# Nanobody edits against a bacterial hydroxylase domain

The target is a bacterial aspartyl/asparaginyl/proline hydroxylase domain-containing protein.

Target sequence: MDTPVMTRCPYVRTALTSFKCPVRAVRFLRLSPGSTIKEHEDFTLGFENDQVRMHIPVVTNADVDFFLGGRQLEIKEGECWYLDLSLPHSVRNRGTTERVHLVIDCEVNEWLRDLIQVNAGSQAFAEVRRISFGD

Starting nanobody (both chains are numbered sequentially): QVQLVESGGGLVQPGGSLRLSCVASGFTLSNSIVNWFRQAPGKEREFVAGVKMVTNFLYYADSVKGRFTVSRDDAKNTVYLQMNSLKPEDTGVYYCKRRPLKTGEELWGQGTQVTVSS

Predicted starting complex, target first:
């Protein structure tokens, strides 16, 4: 559970304990300097499949280009984001340092649906949404 | 038989317009994600624009935003790409791609050539 990255980023443990839904997987996804994740779609992710992937940038830099549905995202270290990865997306790290996201695969339950939805009973899920865990 | 067919490509001068059509046969587009891609010679295929049909959510690559518009005609089972203010950089083969939301196969059209040249 505790890796060298978790020791340097204590908010990761706090974020993981804040999820009140079944967590299927927790992974660190690394993108080396100069590397690209080519544009693709993840058809198994999304509310339609009762699975979503949350992203928390652990290490990033100003020269990371993350596109989702043609829109360049501005995602900062320590923020937790819902991203609809069923849409086309790509990532390029033009920087000189690595980029690391903590990704959390969640099973959708009522708590998670309410957390992400703008309106109760609506089908209008945000395709990109910063998540605040309320206190 | 299940297929997607693009049409409407051609040769056009810079600043001109074209309207591409993506017509589906053998299945209904209404529960799909439909994306337009393009590929210039010697380059990788790149995303252009798309629509999540169920929610009518439209999205565009930054390079075409404000110039291209996606629309649909459900009665004709068709998605359109209106391309205005065309630039030489828009030259390539344009493909439509359908992805189902749940079950079914991903489909590509055969492509339609767009050439923007002075």
């Amino acid at each position: 559970m505790d890796t060298p990255v978790m020791t340097r980023c204590p908010y990761v443990r706090t974020a993981l304990t804040s999820f009140k839904c079944p967590v299927r997987a927790v992974r660190f996804l690394r993108l080396s300097p100069g590397s690209t994740i080519k544009e693709h779609e993840d058809f198994t992710l999304g509310f339609e499949n009762d699975q979503v992937r949350m992203h928390i940038p652990v290490v990033t830099n100003a020269d990371v280009d993350f596109f989702l549905g043609g829109r360049q995202l501005e995602i900062k270290e320590g923020e937790c984001w819902y991203l609809d990865l069923s849409l086309p997306h790509s990532v390029r790290n033009r920087g000189t340092t690595e980029r690391v996201h903590l990704v959390i695969d969640c099973e959708v339950n009522e708590w998670l649906r309410d957390l992400i939805q703008v309106n109760a009973g609506s089908q209008a899920f945000a395709e990109v949404r910063r998540i605040s865990f309320g206190d | 038989q299940v297929q997607l067919v693009e049409s409407g490509g051609g040769l056009v001068q810079p600043g001109g317009s074209l309207r591409l059509s993506c017509v589906a046969s053998g299945f209904t587009l209404s529960n799909s994600i439909v994306n337009w891609f393009r590929q210039a010679p010697g380059k990788e295929r790149e995303f252009v624009a798309g629509v999540k049909m169920v929610t009518n959510f439209l999205y565009y690559a930054d390079s075409v935003k404000g110039r291209f518009t996606v629309s649909r005609d459900d009665a004709k089972n068709t998605v359109y790409l209106q391309m205005n203010s065309l630039k030489p950089e828009d030259t390539g083969v344009y493909y439509c791609k359908r992805r189902p939301l749940k079950t079914g196969e991903e489909l590509w059209g055969q492509g339609t050539q767009v050439t923007v040249s002075s």

All structures and effects on binding described here are computed predictions, not laboratory measurements.

## 1. Candidate K52→N, R99→M

In the binder's CDR2, K52 forms salt bridges with target E48 and D84. In CDR3, R99 lies against target E41 and F43 and hydrogen-bonds to the S86 backbone. Replacing both is predicted to be severely damaging, and no reliable complex emerges. Removing positive charge from an acidic site is the likely cause, though the edits cannot be separated.

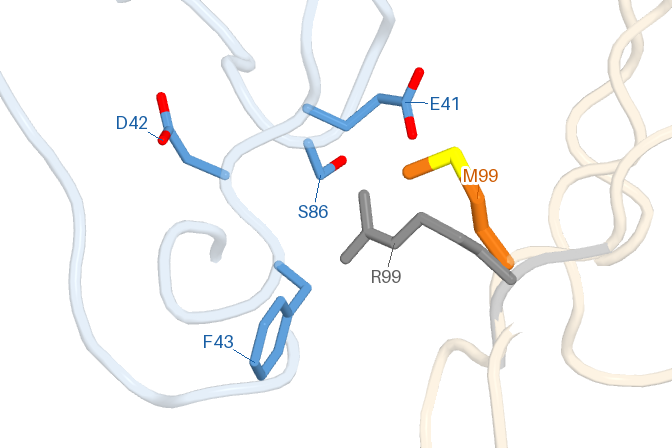
R99→M overlaid on the earlier pose near target E41, F43 and S86, with the old side chain gray, the new one orange and target residues blue. In every panel, a dashed line is a polar contact in that particular model; the text follows the consensus of the predictions, so the two can differ.

## 2. Candidate N35→Y, Y59→N, K102→L

Binder N35 (CDR1) touches target P88, Y59 (CDR2) rests on G69, L87 and P88, and K102 (CDR3) hydrogen-bonds to the E48 backbone. The candidate is predicted to bind far worse, with its placement uncertain. Losing the ring at 59 or crowding P88 from position 35 could each be responsible.

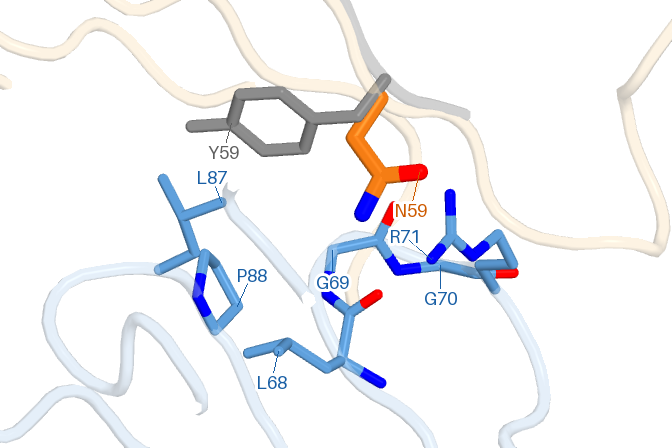
Y59→N overlaid on the earlier pose near target G69, L87 and P88.

## 3. Candidate P100→S, K102→L

Binder P100 in CDR3 has no persistent contact, while K102 meets target E48. The edits are predicted to be tolerated, without gain, and are not kept. S100 grazes target F43, L102 leaves the interface, and binder E44 loses its salt bridge to target K38. Both lost interactions appear dispensable.

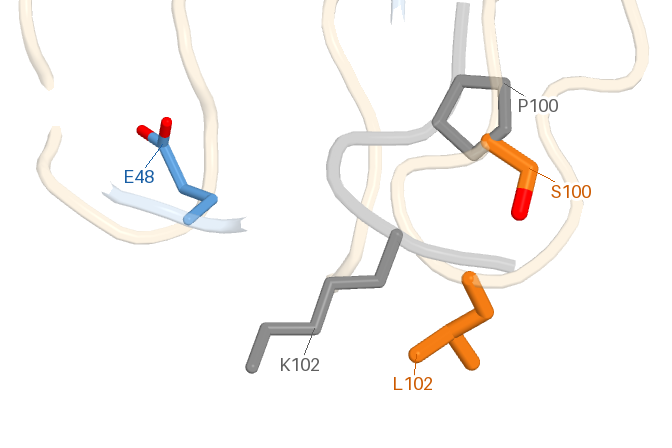
K102→L and P100→S, with target E48.

## 4. Candidate I33→L, F57→V

Binder I33 (CDR1) brushes target S86, and F57 (CDR2) lies against L87 and E127. This candidate performs about the same in silico, so the starting design stays. V57 retains only E127, while L33 reaches L87, perhaps replacing the nonpolar contact that the ring supplied.

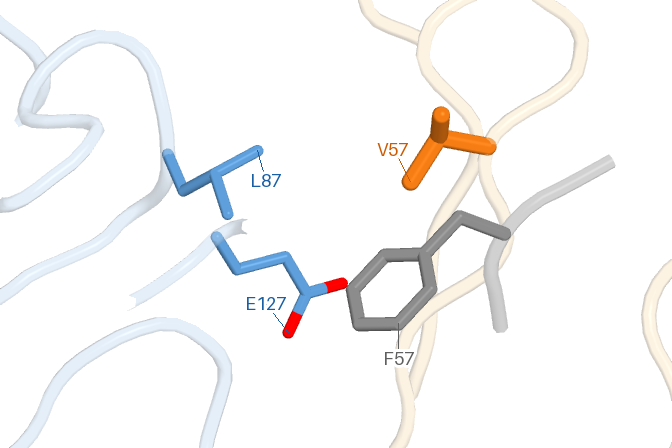
F57→V, with target L87 and E127.

## 5. Candidate V54→T, P100→S, E106→Q

Neither V54 (CDR2) nor P100 of the binder holds a lasting contact, and E106 (CDR3) sits near the like-charged target E41. The candidate is predicted to bind more tightly and becomes the best design so far, with all three edits carried forward.

T54 hydrogen-bonds to target E48, S100 skims F43, and Q106 makes no consistent contact. Binder N35 gains a hydrogen bond to E41, while framework F47 loses one to target E39. Adding a donor and removing a repulsion both plausibly suit this acidic surface, but no edit is isolated.

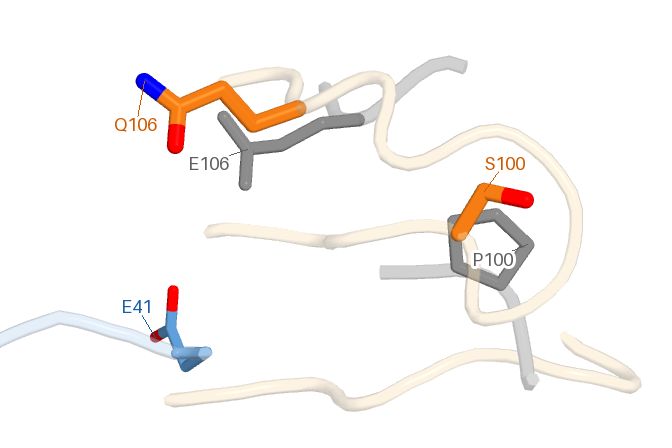
E106→Q and P100→S, with target E41.

## 6. Candidate T55→P, Y59→R

Binder T55 (CDR2) lightly touches target E48, Q123 and A124, and Y59 covers G69, L87 and P88. Predicted binding is much weaker, and the complex cannot be modelled reliably. Arginine may suit the uncharged patch poorly, and proline may distort CDR2.

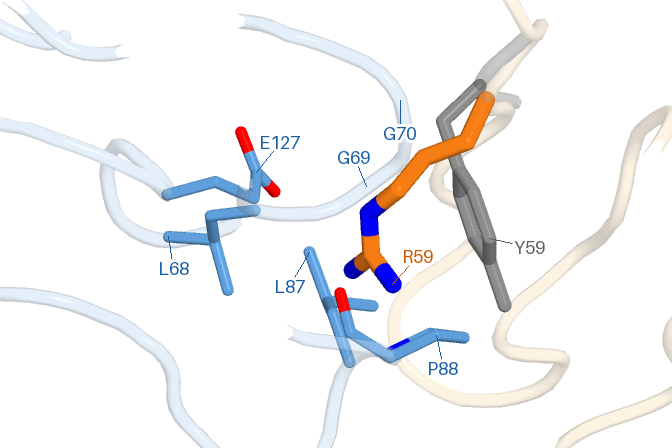
Y59→R overlaid on the earlier pose near target G69, L87 and P88.

## 7. Candidate F57→R, T103→Y

Binder F57 contacts target L87 and E127, while T103 (CDR3) grazes F43. The pair underperforms in silico. R57 gains a salt bridge to E127 and a hydrogen bond to the F125 backbone, and Y103 remains peripheral. However, binder residues 57 and 52 both lose contact with L87. Exposed polar bonds may not repay that loss, for which candidate 4 had a substitute.

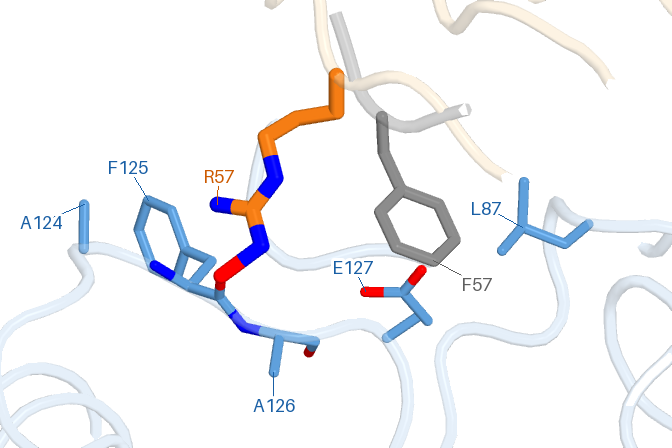
F57→R, with target L87, F125 and E127.

## 8. Candidate K52→Q, N56→T

Binder K52 pairs with target E48 and D84, hydrogen-bonds to S86 and touches L87. N56 (CDR2) has no regular partner. The candidate is predicted to bind far worse and has no dependable pose. As in candidate 1, a neutral amide cannot form the lysine's salt bridges, which makes K52→Q the likelier cause.

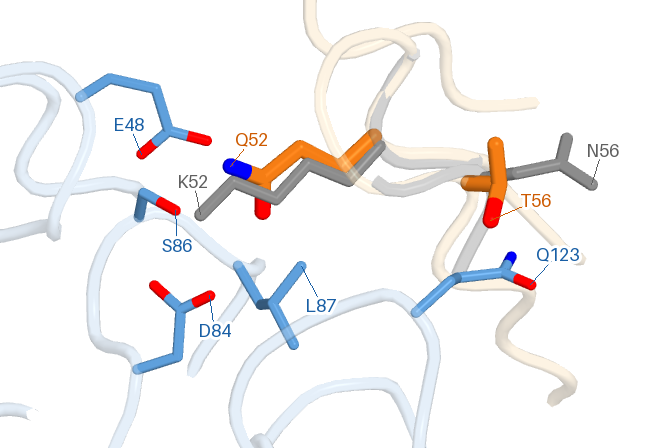
K52→Q and N56→T overlaid on the earlier pose near target E48, D84, S86 and L87.

## 9. Candidate T54→V, F57→Y, Q106→E

Binder T54 hydrogen-bonds to target E48, F57 meets L87 and E127, and Q106 is essentially unengaged. The edits are predicted to be tolerated, and the best design so far is unchanged. Y57 keeps the ring's contacts, V54 only brushes E48, and E106 again approaches E41. Two edits from candidate 5 are thus reversed at no apparent cost. Unless Y57 compensates, neither is essential, and the contacts leave that earlier gain unexplained.

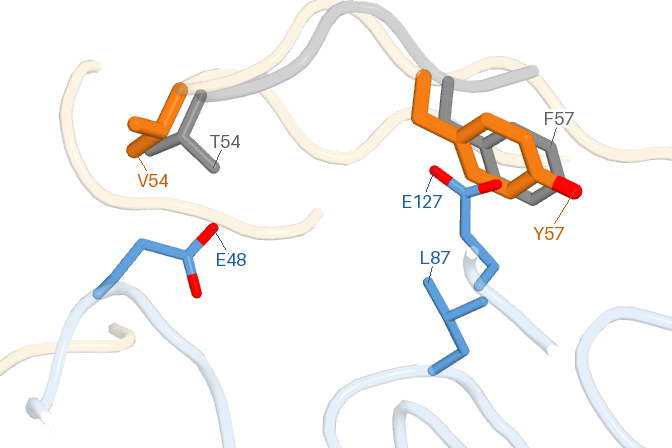
F57→Y and T54→V, with target E48, L87 and E127.

## 10. Candidate Y59→M, G104→Y

Binder Y59 sits on target G69, L87 and P88, and G104 (CDR3) has a glancing contact with F43. This combination is predicted to be highly damaging, leaving the binding mode unresolved. Flexible methionine may be a poor substitute for a flat ring, although replacing glycine could also strain CDR3.

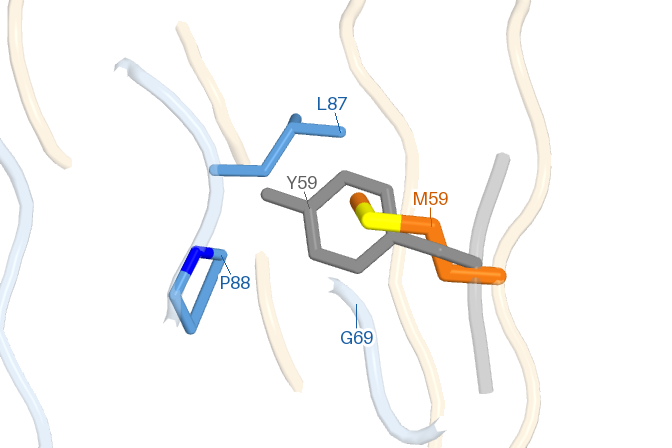
Y59→M, with target G69, L87 and P88.

## 11. Candidate N56→D, Y59→N

Binder N56 lacks a stable contact, whereas Y59 spans target G69, L87 and P88. The candidate underperforms greatly in silico and yields no trustworthy pose. Y59→N is shared with candidate 2, pointing to loss of the ring, though D56 also adds negative charge near an acidic site.

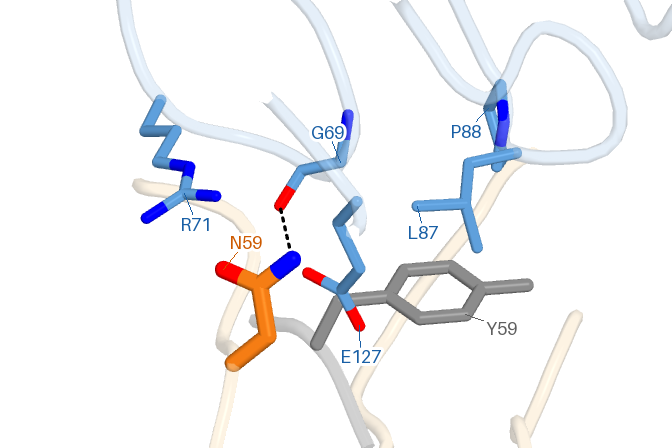
Y59→N, with target G69, L87 and P88.

## 12. Candidate N56→G, L101→Y

Binder N56 has no settled partner. L101 (CDR3) rests against target E48 and makes a backbone hydrogen bond with N49. The candidate is predicted to bind better, and both edits enter the best design so far.

Y101 keeps those interactions and extends to target S86, forming a hydrogen bond there. Binder K52 gives up its own bond to S86, and N35 its bond to E41. The tyrosine's reach and hydroxyl probably help, although G56, still out of contact, could contribute through loop shape.

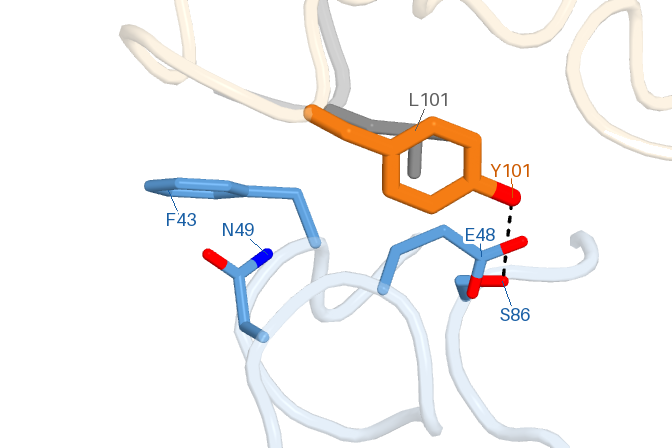
L101→Y, with target F43, E48, N49 and S86.

## 13. Candidate T54→G, Y59→F, K97→L

Binder T54 hydrogen-bonds to target E48, Y59 lies over G69, L87 and P88, and K97 (CDR3) forms a salt bridge with E41. Together the edits are predicted to weaken binding greatly, and no credible pose results. Because phenylalanine preserves the ring, losing K97's charge is a strong suspect, but a role for either lost hydroxyl remains possible.

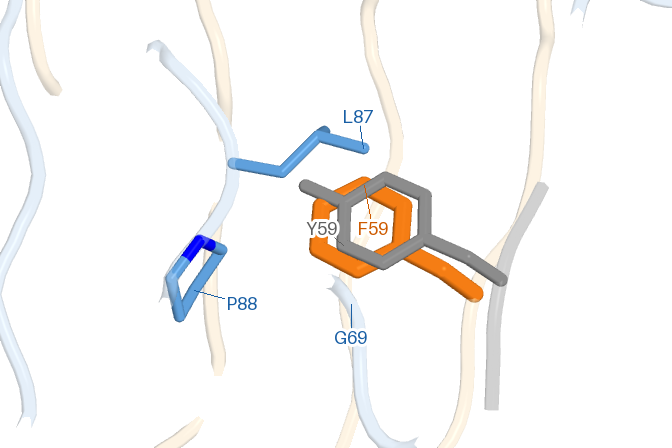
Y59→F, with target G69, L87 and P88.

## 14. Candidate T54→V, Y101→V, Q106→E

Binder T54 bonds to target E48, Y101 engages E48, N49 and S86, and Q106 brushes E41. The candidate is predicted to bind far more weakly. V54 disengages, E106 lies near E41, and V101 merely grazes F43. Binder Y59 also loses target G69 and P88. Since the other two edits were tolerated in candidate 9, the likely cause is that valine is too short at 101.

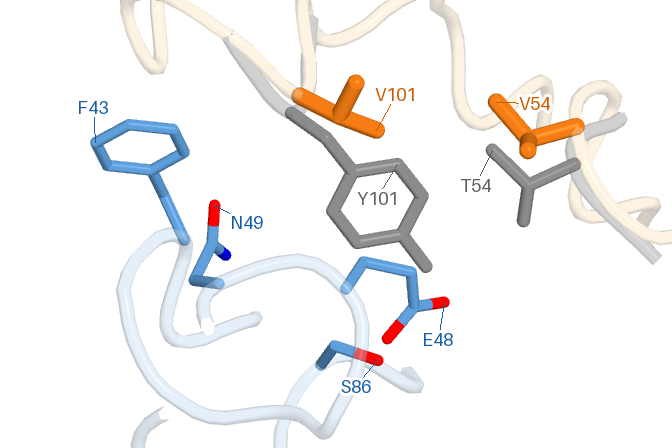
Y101→V and T54→V, with target F43, E48, N49 and S86.

## 15. Candidate T55→V, Y101→G

Binder T55 skims target E48 and E127, while Y101 contacts E48, N49 and S86. In silico, this pair underperforms by a wide margin. V55 stays marginal, and G101 has only a faint contact with F43. Binder T54 also loses target E48, and I33 loses L87. A large residue at 101 therefore seems to help seat the neighbouring loops.

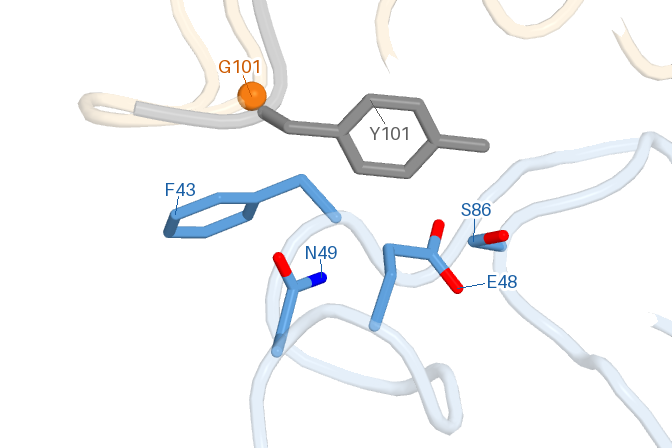
Y101→G, with target F43, E48, N49 and S86.

## 16. Candidate I33→L, T55→R, K97→R

Binder I33 contacts target L87, T55 brushes E48 and E127, and K97 pairs with E41. The candidate is predicted to bind much worse. L33 meets S86 and L87, R97 keeps the salt bridge, and R55 loosely touches target F47, E48, V118 and G121 to Q123. Binder Y101 loses its hydrogen bond to S86. I33→L was tolerated in candidate 4, so arginine's bulk at 55 or 97 is suspect, but the contacts do not explain so large a drop.

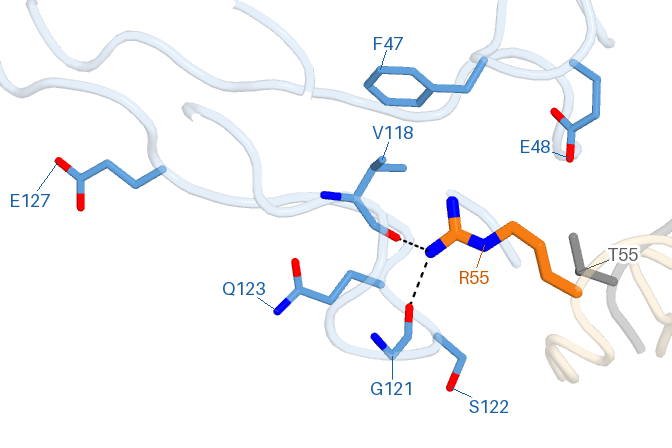
T55→R, with target F47, E48, V118 and G121 to Q123.

## 17. Candidate Y59→V, R99→Y

Binder Y59 rests on target G69, L87 and P88, while R99 pairs with E41 and lies against F43. The edits are predicted to be very damaging, with no well-defined complex. Valine probably covers too little of the patch, and tyrosine cannot supply arginine's charge. Either could suffice.

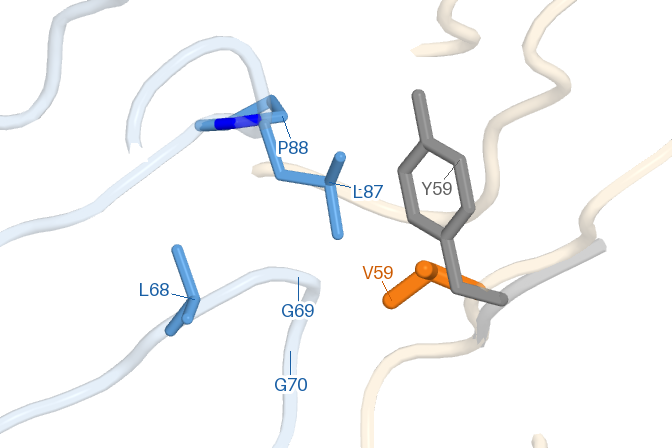
Y59→V overlaid on the earlier pose near target G69, L87 and P88.

## 18. Candidate N35→D, R99→A, Y101→N

Binder N35 touches target P88, R99 engages E41 and F43, and Y101 meets E48, N49 and S86. The candidate is predicted to bind far worse and cannot be placed reliably. It removes a salt bridge, shrinks residue 101 and adds an acid near target E41, all plausibly unfavorable.

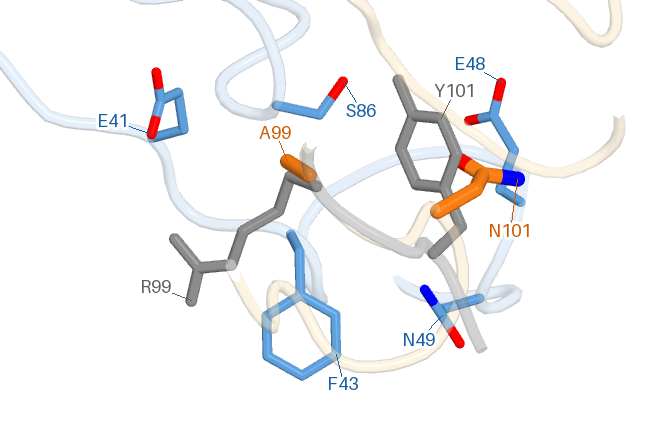
Y101→N and R99→A overlaid on the earlier pose near target E41, F43, E48, N49 and S86.

## What the predictions favor

The overall best design is candidate 12, which carries V54→T, N56→G, P100→S, L101→Y and E106→Q. It is predicted to bind far better than the starting nanobody, with moderate confidence in the modelled interface.

Final sequence: QVQLVESGGGLVQPGGSLRLSCVASGFTLSNSIVNWFRQAPGKEREFVAGVKMTTGFLYYADSVKGRFTVSRDDAKNTVYLQMNSLKPEDTGVYYCKRRSYKTGEQLWGQGTQVTVSS

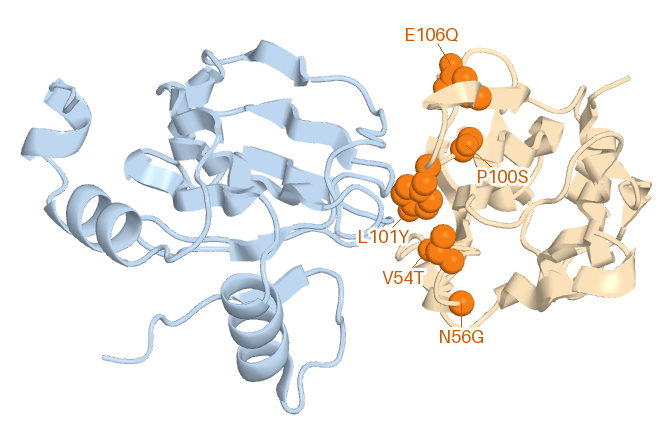
The final complex, with the target pale blue, the binder pale orange and side chains that differ from the start as orange spheres.

The predictions favor positive charge placed against the target's acidic loops. Binder K52 pairs with target E48, D84 and E127, and binder K97 and R99 pair with E41. They also favor tyrosine at binder position 59, covering target G69, L87 and P88 with support from binder I33, N35 and F47. Framework D62 adds a backbone hydrogen bond to target G70. Position 101 appears to need a large side chain, preferably a tyrosine that lies along target E48 and reaches S86.

Binder positions 54, 57, 100, 102 and 106 allow some variation, with uncharged, largely nonpolar side chains favored at 57. The predictions argue against neutralizing 52, 97 or 99, replacing Y59, shrinking 101, or adding arginine at the rim simply for its charge. Because every candidate combines edits, these preferences are inferred from recurring patterns and are firmest for positions 52, 59, 99 and 101.